# Fitting a nanobody to a helical face of ribonuclease P protein component 4

This site on ribonuclease P protein component 4, from an unclassified Methanosphaera, poses a mixed chemical problem. Its helices set greasy and aromatic side chains beside arginines, lysine and amides, so a binder must cover nonpolar surface while accommodating groups that prefer water or polar partners. All structures and binding changes here come from computation, not experiment.

Target sequence: MSRRKRPNYVNKIALERMQILFNQAEKEFSIHPERSDRYVQLTRNISTKYNITLPDYWRGRFCKNCNKFLKPGANLRVRLSGNTITRKCLECGNLTKVPYTHKKN

Starting nanobody: QVQLVESGGGLVQAGGSLRLSCAASRSISFIVEMGWYRQAPGKQRELVADITINGNTNYADSVKGRFTIARDNAKNTAYLQMNSLKPEDTAVYYCNAIIVGRTLLDLWGQGTQVTVSS

Predicted complex (target, then binder):
């Protein structure tokens, strides 16, 4: 049907490459945060090029306003209040609220 | 083993034009960004322009409006069109590519000299 834009193997490869970039962004943050910012932007560019929805946990690791890589406890403030998570980018002040369901093992 | 091969540098008078090319030495998948940096004697290497896999471009303020970056994904090649060249554009120009295979590769070319005389 018209919703399939490209072969399945291309999307799988694109996702693998996005994971490699994202992992590298995580590794570089403490020493070269500008490289982390660049790598997360490249991850988003692949997502756009191949029309791939980013997983939720990746969407929480960059700021939609200033486009910087976010690490909780460093440049991302995360607070839990009841069933709501409040997330603040300390680089630009952008604030996001998301639902949280507490899970028990 | 992948190498970046630059071409198109040389000597040109102020106001002139040059076109730099950078090609990957073999066909490879997922060049997610290509770009050009330059380094003048005694200065740090600086970004000139880059272009992402989806065609987004970025330029240094000093070259905006004069330089244009483009890429041909089928040929794994980036081009830098340099117009209205000034003596301060004199530098070694380096091609850079970020390639994502099984690992991330941040590759650099050997550099090509651009000299702009008054």
């Amino acid at each position: 049907m018209s919703r399939r834009k490209r072969p399945n193997y291309v999307n799988k490869i694109a996702l693998e490459r996005m994971q490699i970039l994202f992992n590298q962004a995580e590794k570089e943050f403490s020493i070269h945060p500008e490289r982390s910012d660049r790598y997360v932007q490249l991850t988003r560019n692949i997502s756009t090029k191949y029309n791939i929805t980013l997983p939720d946990y990746w969407r929480g690791r960059f700021c939609k306003n200033c486009n910087k890589f976010l690490k909780p406890g460093a440049n991302l403030r995360v607070r839990l209040s009841g069933n709501t998570i409040t997330r603040k980018c300390l680089e630009c002040g952008n604030l996001t609220k998301v639902p949280y369901t507490h899970k028990k093992n | 083993q992948v190498q970046l091969v630059e071409s198109g540098g040389g000597l040109v008078q102020a106001g002139g034009s040059l076109r730099l090319s950078c090609a990957a030495s073999r066909s490879i998948s997922f060049i997610v960004e290509m770009g050009w940096y330059r380094q003048a004697p005694g200065k740090q290497r600086e970004l000139v322009a880059d272009i992402t896999i989806n065609g987004n471009t970025n330029y240094a303020d000093s070259v905006k409006g004069r330089f244009t970056i483009a890429r041909d994904n089928a040929k794994n090649t980036a081009y830098l069109q340099m117009n209205s060249l000034k003596p301060e554009d004199t530098a070694v120009y380096y091609c850079n590519a970020i390639i994502v295979g099984r690992t991330l590769l941040d590759l650099w070319g050997q550099g090509t000299q651009v000299t702009v005389s008054s």

Numbering runs sequentially along each chain, without an antibody scheme. Every swap is in the nanobody, and each design is built on and compared with the running best, initially the starting sequence.

## The CDR3 loop and the CDR1 aromatic

Q: Val100 in CDR3 rests against target Arg17, Ile20 and Leu21, and its backbone hydrogen-bonds to Arg17. Is p.Val100Ile something I'd regret ordering?

A: Probably; predicted binding gets worse. The model cannot place this design reliably. One possible reading is that the site has little room for an extra carbon.

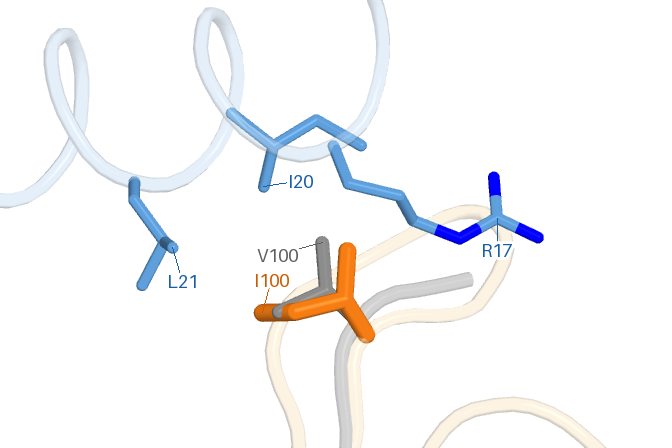
The p.Val100Ile swap, with the old side chain gray, the new one orange, and target Arg17, Ile20 and Leu21 blue. Dashes in these pictures mark polar contacts in a single prediction; the text follows the consensus of the predictions, so the two can differ.

Q: Asp106 in CDR3 only grazes target Tyr39. Is the effect of p.Asp106Leu on predicted affinity positive, negative or null?

A: Negative. No dependable complex emerges. So faint a contact does not explain the loss, though the acid's charge may matter at a distance.

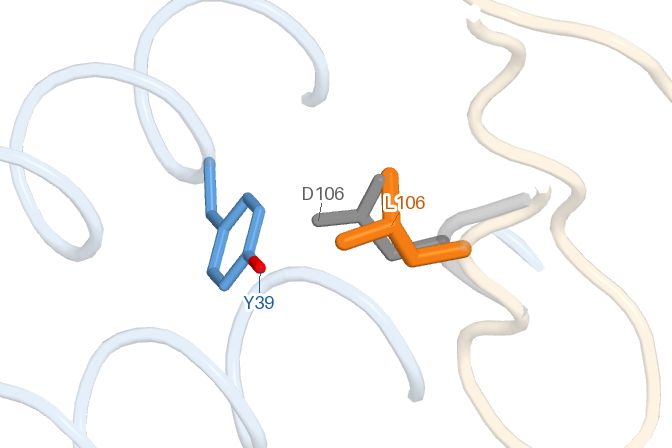
The p.Asp106Leu swap, overlaid on the earlier pose, with target Tyr39.

Q: Phe30 in CDR1 sits among target Ile13, Ala14, Arg17, Ile46 and Tyr50. How does p.Phe30Trp fare against the running best?

A: It fares better in the prediction and becomes the running best. Tryptophan meets the same five residues, and its larger ring system probably covers this mostly nonpolar patch more fully.

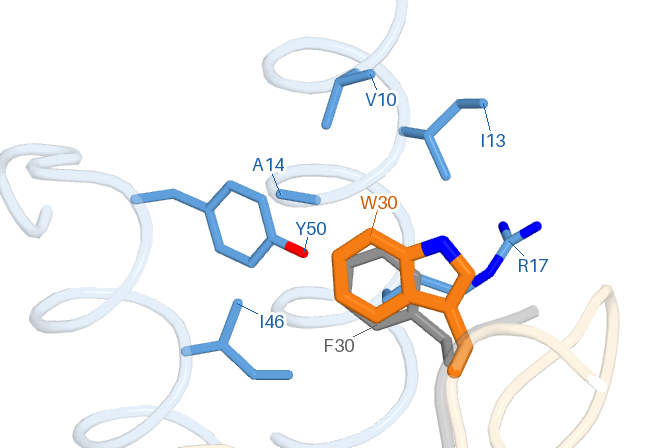
The p.Phe30Trp swap among target Val10, Ile13, Ala14, Arg17, Ile46 and Tyr50.

Q: Gly101 in CDR3 makes a backbone hydrogen bond to target Arg17. Would I regret ordering p.Gly101Leu?

A: Not really; predicted binding is about unchanged, and glycine stays. The backbone bond survives, but leucine finds no new packing, so its side chain seems to add little.

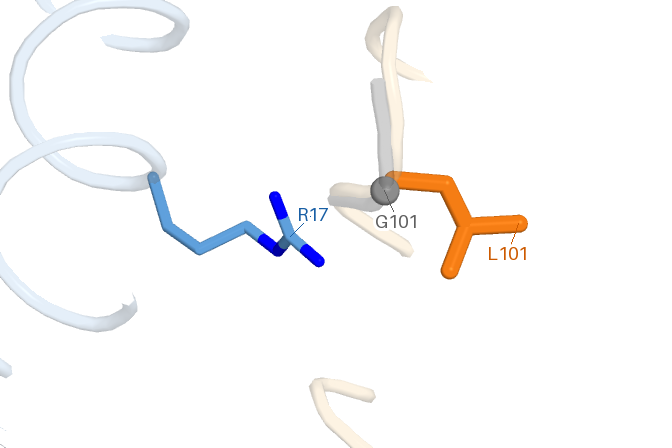
The p.Gly101Leu swap beside target Arg17.

Q: In the running best, Asp106 lightly brushes target Arg35. Which way does p.Asp106Ser move computed affinity, if at all?

A: Sharply down, with no reliable placement on the target. Polar serine and greasy leucine both remove a negative charge, which suggests that charge is useful near this arginine-bearing surface.

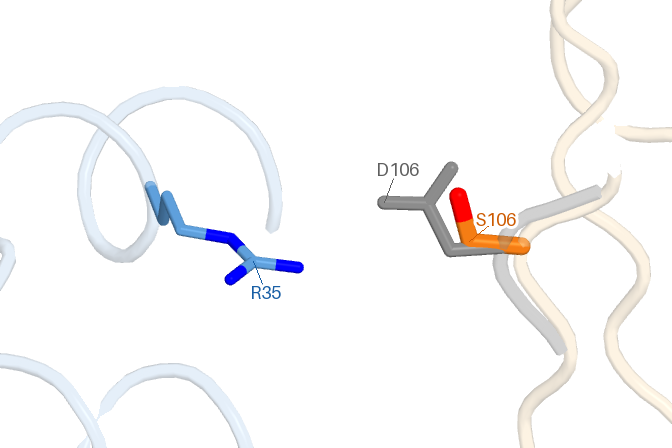
The p.Asp106Ser swap, overlaid on the earlier pose, with target Arg35.

Q: Ile98 in CDR3 leans on target Leu42. How does p.Ile98Phe compare with the running best?

A: It is predicted to fare worse. The ring reaches target Arg38 and Tyr39 as well as Leu42, while binder Val32 picks up target Leu42 and binder Leu104 picks up target Ile20. These added contacts do not explain the decline; accommodating the ring may cost more than they return.

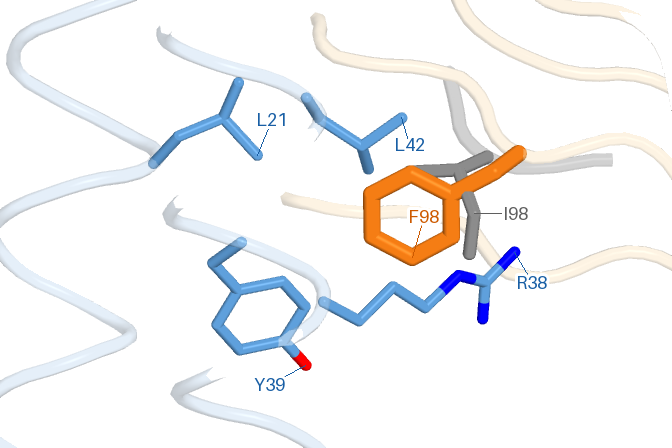
The p.Ile98Phe swap with target Leu21, Arg38, Tyr39 and Leu42.

Q: Val100 still lies against target Arg17, Ile20 and Leu21. Is p.Val100Tyr an order I'd regret?

A: Very likely; modelled binding is far worse. No convincing bound arrangement appears, plausibly because the phenol ring is too large for the space valine occupies.

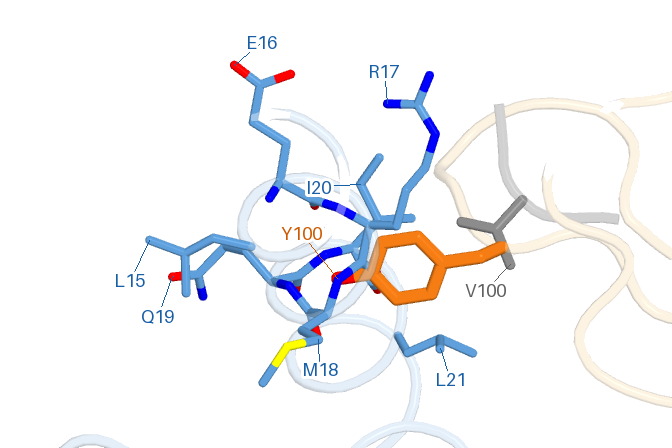
The p.Val100Tyr swap, overlaid on the earlier pose, with target residues Leu15 through Leu21.

Q: With Trp30 now present and Val100 holding those same contacts, is the predicted effect of p.Val100Ile positive, negative or null?

A: Strongly negative. The model again fails to settle on a complex, so the larger CDR1 ring apparently does nothing to make isoleucine acceptable.

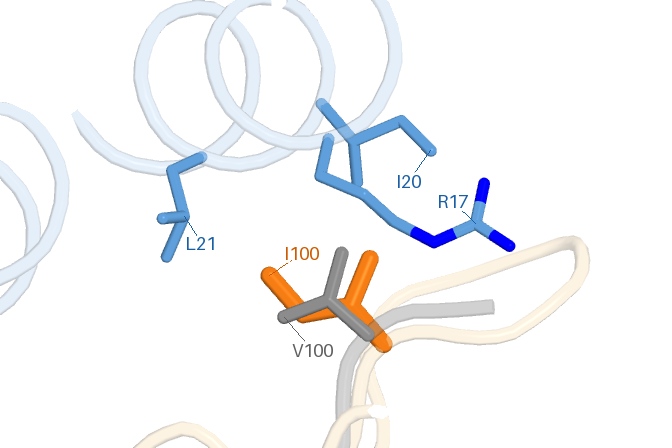
The p.Val100Ile swap with target Arg17, Ile20 and Leu21.

## CDR2 and the rim of the interface

Q: Asn54 in CDR2 lies against target Asn45 and Lys49. How does p.Asn54Gln fare?

A: Far worse in the prediction, with no trustworthy docking. Glutamine keeps the amide but carries it one carbon farther out, suggesting that reach matters at this polar edge.

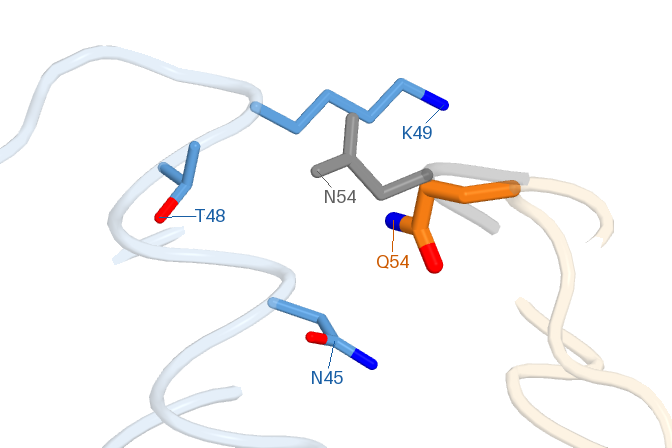
The p.Asn54Gln swap with target Asn45, Thr48 and Lys49.

Q: Arg102 in CDR3 makes only glancing contact with target Ile20. Would p.Arg102Phe be a regrettable order?

A: Probably; binding is expected to weaken, and the bound position becomes uncertain. The old contact offers little explanation, although an exposed position may suit a charged group better than a greasy ring.

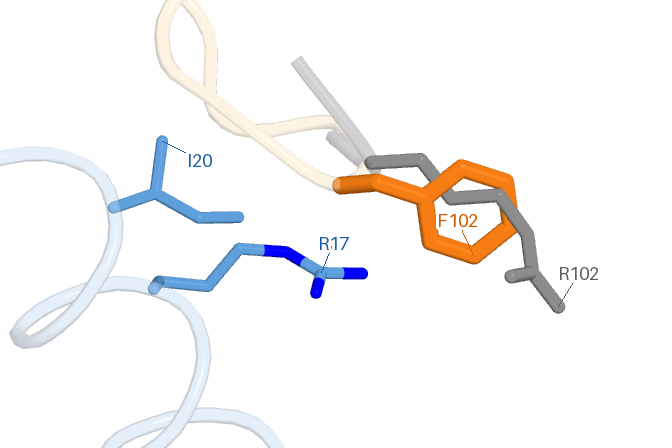
The p.Arg102Phe swap, overlaid on the earlier pose, with target Arg17 and Ile20.

Q: Asn56 in CDR2 just reaches target Asn45. Is the effect of p.Asn56Thr on computed affinity positive, negative or null?

A: Positive, and Thr56 joins Trp30 in the running best. Contact with target Asn45 remains marginal and does not account for the gain. Threonine, which branches next to the backbone, might favor a helpful loop shape.

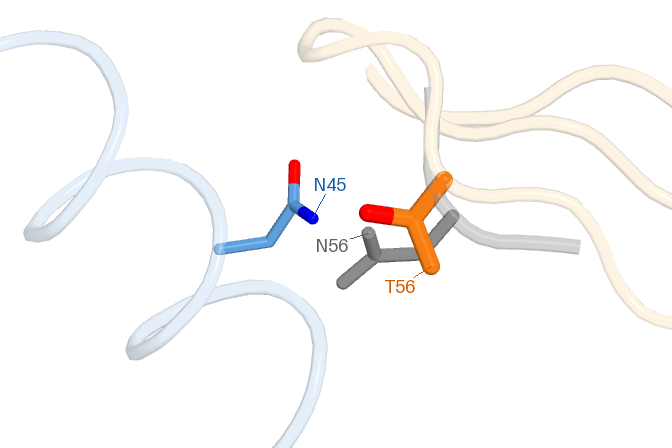
The p.Asn56Thr swap beside target Asn45.

## Where CDR3 meets target Arg38 and Tyr39

Q: Leu104 in CDR3 now contacts target Gln24 and Tyr39. How does p.Leu104Val fare against the running best?

A: It fares better in the model and is carried forward. Valine keeps both partners and adds target Ile20 and Leu21, while binder Ile98 gains target Tyr39. A shorter nonpolar side chain may let the loop settle closer to the helices.

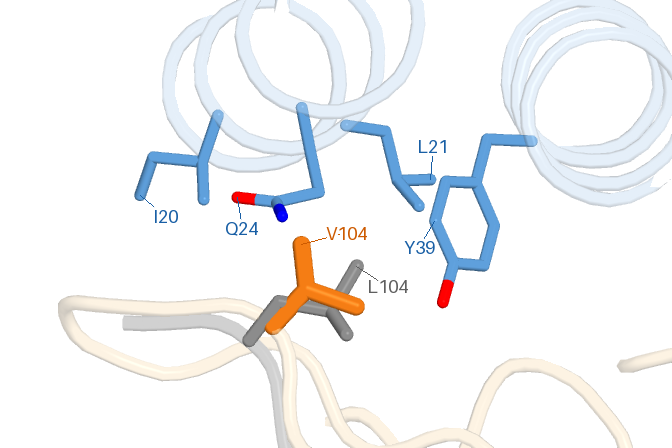
The p.Leu104Val swap with target Ile20, Leu21, Gln24 and Tyr39.

Q: Val104 nestles among target Ile20, Leu21, Gln24 and Tyr39. Is p.Val104His something I'd regret ordering?

A: Very likely; predicted binding drops steeply, and no credible complex results. Histidine is bigger and more polar, and either property could upset this compact, largely greasy contact.

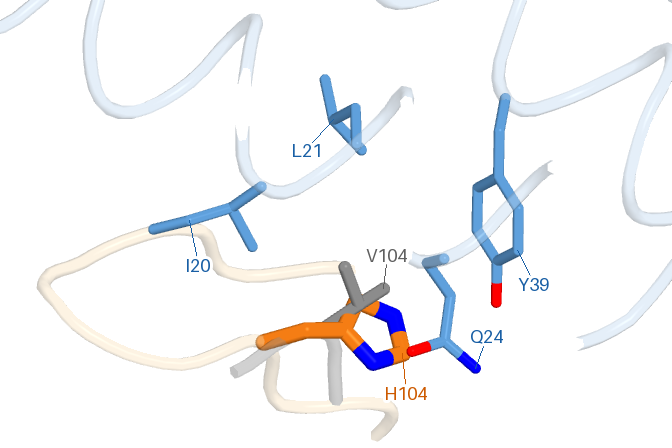
The p.Val104His swap with target Ile20, Leu21, Gln24 and Tyr39.

Q: Starting again from Val104 and those four neighbors, what is the effect of p.Val104Ser on predicted affinity?

A: Strongly negative, and the design finds no dependable seat. Small size alone seems insufficient: serine lacks valine's methyl groups and brings a hydroxyl that is costly to bury without a partner.

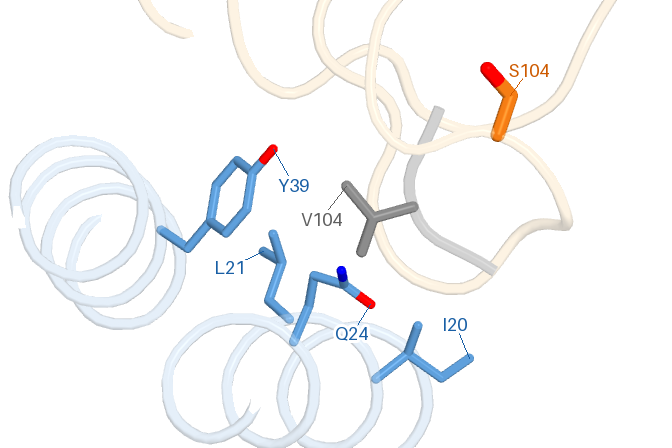
The p.Val104Ser swap, overlaid on the earlier pose, with target Ile20, Leu21, Gln24 and Tyr39.

Q: Asn96 in CDR3 hydrogen-bonds to target Arg38. How does p.Asn96Leu compare with the running best?

A: It is computed to fare far worse. Leucine holds no lasting target contact, and binder Ile98 loses target Tyr39. A new salt bridge from binder Asp106 to target Arg35 does not compensate. Leucine is roughly asparagine's size, so the missing hydrogen bond is the likely cause.

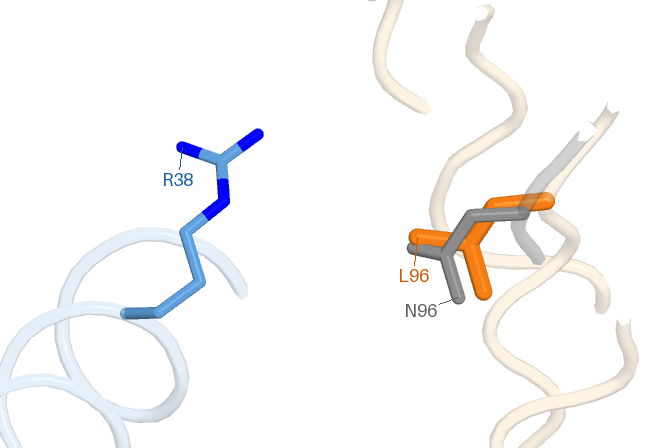
The p.Asn96Leu swap beside target Arg38.

## The loops around target Arg17 and Lys49

Q: Trp30 in CDR1 touches target Ile13, Ala14, Arg17, Ile46 and Tyr50. Would I regret the reversal, p.Trp30Phe?

A: Probably; predicted binding gets worse. Phenylalanine keeps the same neighbors, and binder Ile53 even gains contact with target Asn45 and Ile46. The preference for tryptophan holds in both directions, supporting the idea that ring area matters.

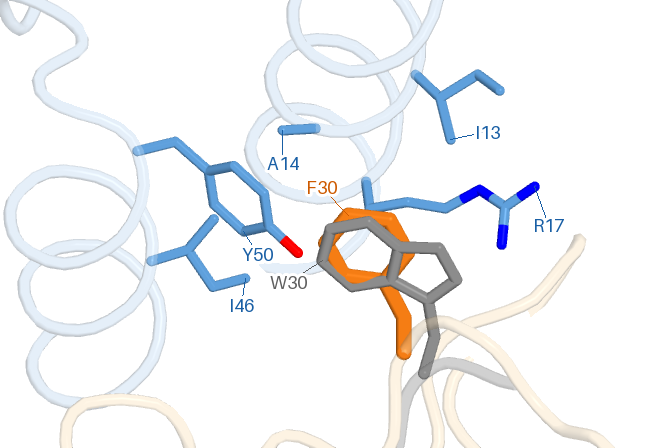
The p.Trp30Phe swap among target Ile13, Ala14, Arg17, Ile46 and Tyr50.

Q: Gly101 in CDR3 now only skims target Arg17 and Ile20. Is the modelled effect of p.Gly101Ile positive, negative or null?

A: Negative. Isoleucine touches those residues just as faintly, and binder Val32 loses target Ile46. Since leucine is tolerated in an earlier background, branching beside the backbone or the changed surroundings may matter more than bulk alone.

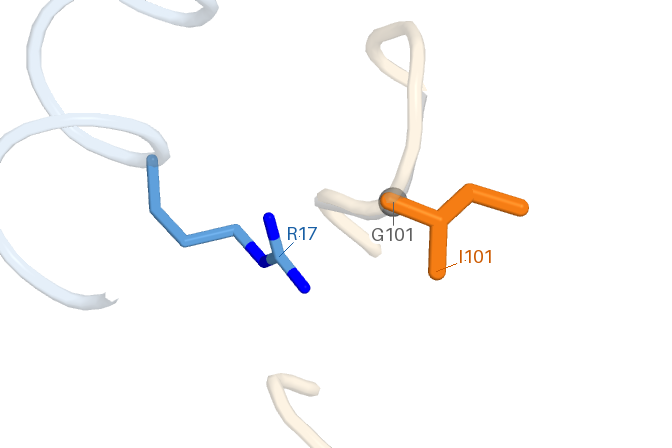
The p.Gly101Ile swap beside target Arg17.

Q: Val100 retains its backbone bond to target Arg17 and its packing with Arg17, Ile20 and Leu21. How does p.Val100Ile fare with Thr56 and Val104 also present?

A: Far worse, by prediction. This time isoleucine keeps all of valine's contacts, but binder Thr52 loses a hydrogen bond to target Asn45. The extra carbon may shift the nanobody enough to disturb CDR2.

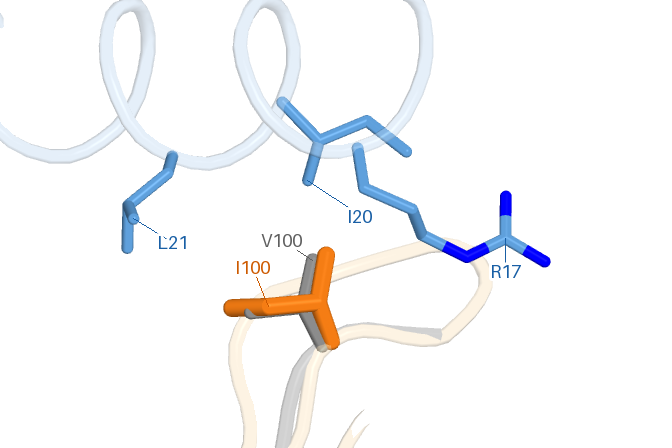
The p.Val100Ile swap against target Arg17, Ile20 and Leu21.

Q: Ile53 in CDR2 rests on target Lys49. Is p.Ile53Val an order I'd regret?

A: Very likely; computed binding is far worse. Valine still meets target Lys49, so the contacts leave this large loss unexplained.

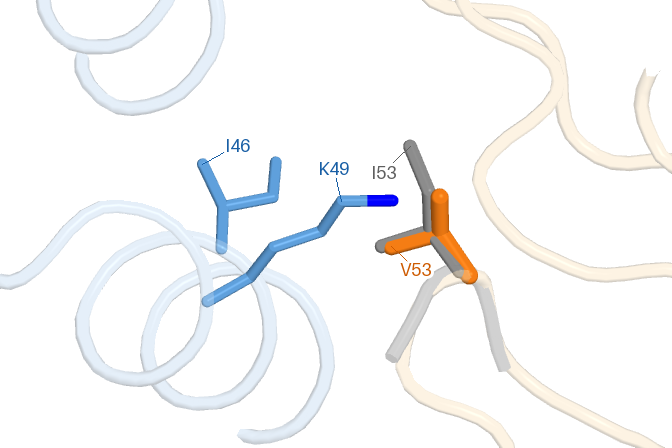
The p.Ile53Val swap with target Ile46 and Lys49.

## The whole interface

The best design overall is p.Phe30Trp/p.Asn56Thr/p.Leu104Val. It is predicted to bind far better than the start, with moderate confidence in the modelled interface.

Final nanobody: QVQLVESGGGLVQAGGSLRLSCAASRSISWIVEMGWYRQAPGKQRELVADITINGTTNYADSVKGRFTIARDNAKNTAYLQMNSLKPEDTAVYYCNAIIVGRTVLDLWGQGTQVTVSS

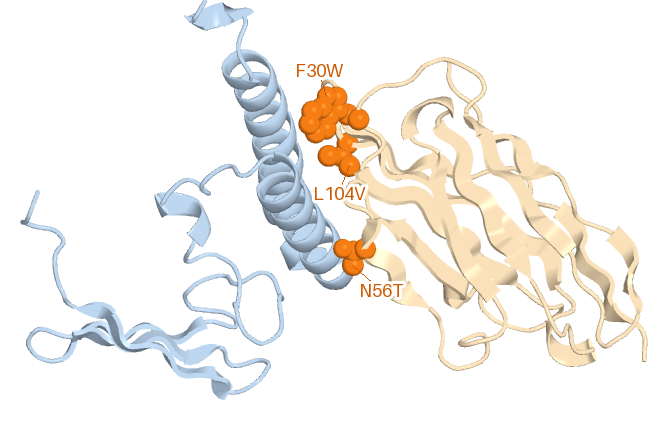
The final complex, with the target pale blue, the binder pale orange, and side chains that differ from the start as orange spheres.

The predictions favor nonpolar side chains sized to each spot: a broad tryptophan at binder position 30, compact valines at 100 and 104 against target Ile20 and Leu21, and isoleucines at 53 and 98.

Around that packing, they favor binder Asn96 bonding to target Arg38 and the short amide of binder Asn54 beside target Asn45 and Lys49. They also prefer binder Thr56, Arg102 and Asp106, despite scant direct contact. Three further binder residues support the modelled interface but remain untested: Val32 against target Ile46, Glu33 in a salt bridge with target Arg38, and Thr52 bonding to target Asn45.

The predictions argue against enlarging binder positions 54, 98 or 100, shrinking 30 or 53, making 104 polar, or removing the amide at 96 or the charges at 102 and 106. A greasy side chain at 101 brings no predicted benefit. On this surface, close fit appears to matter more than touching additional residues.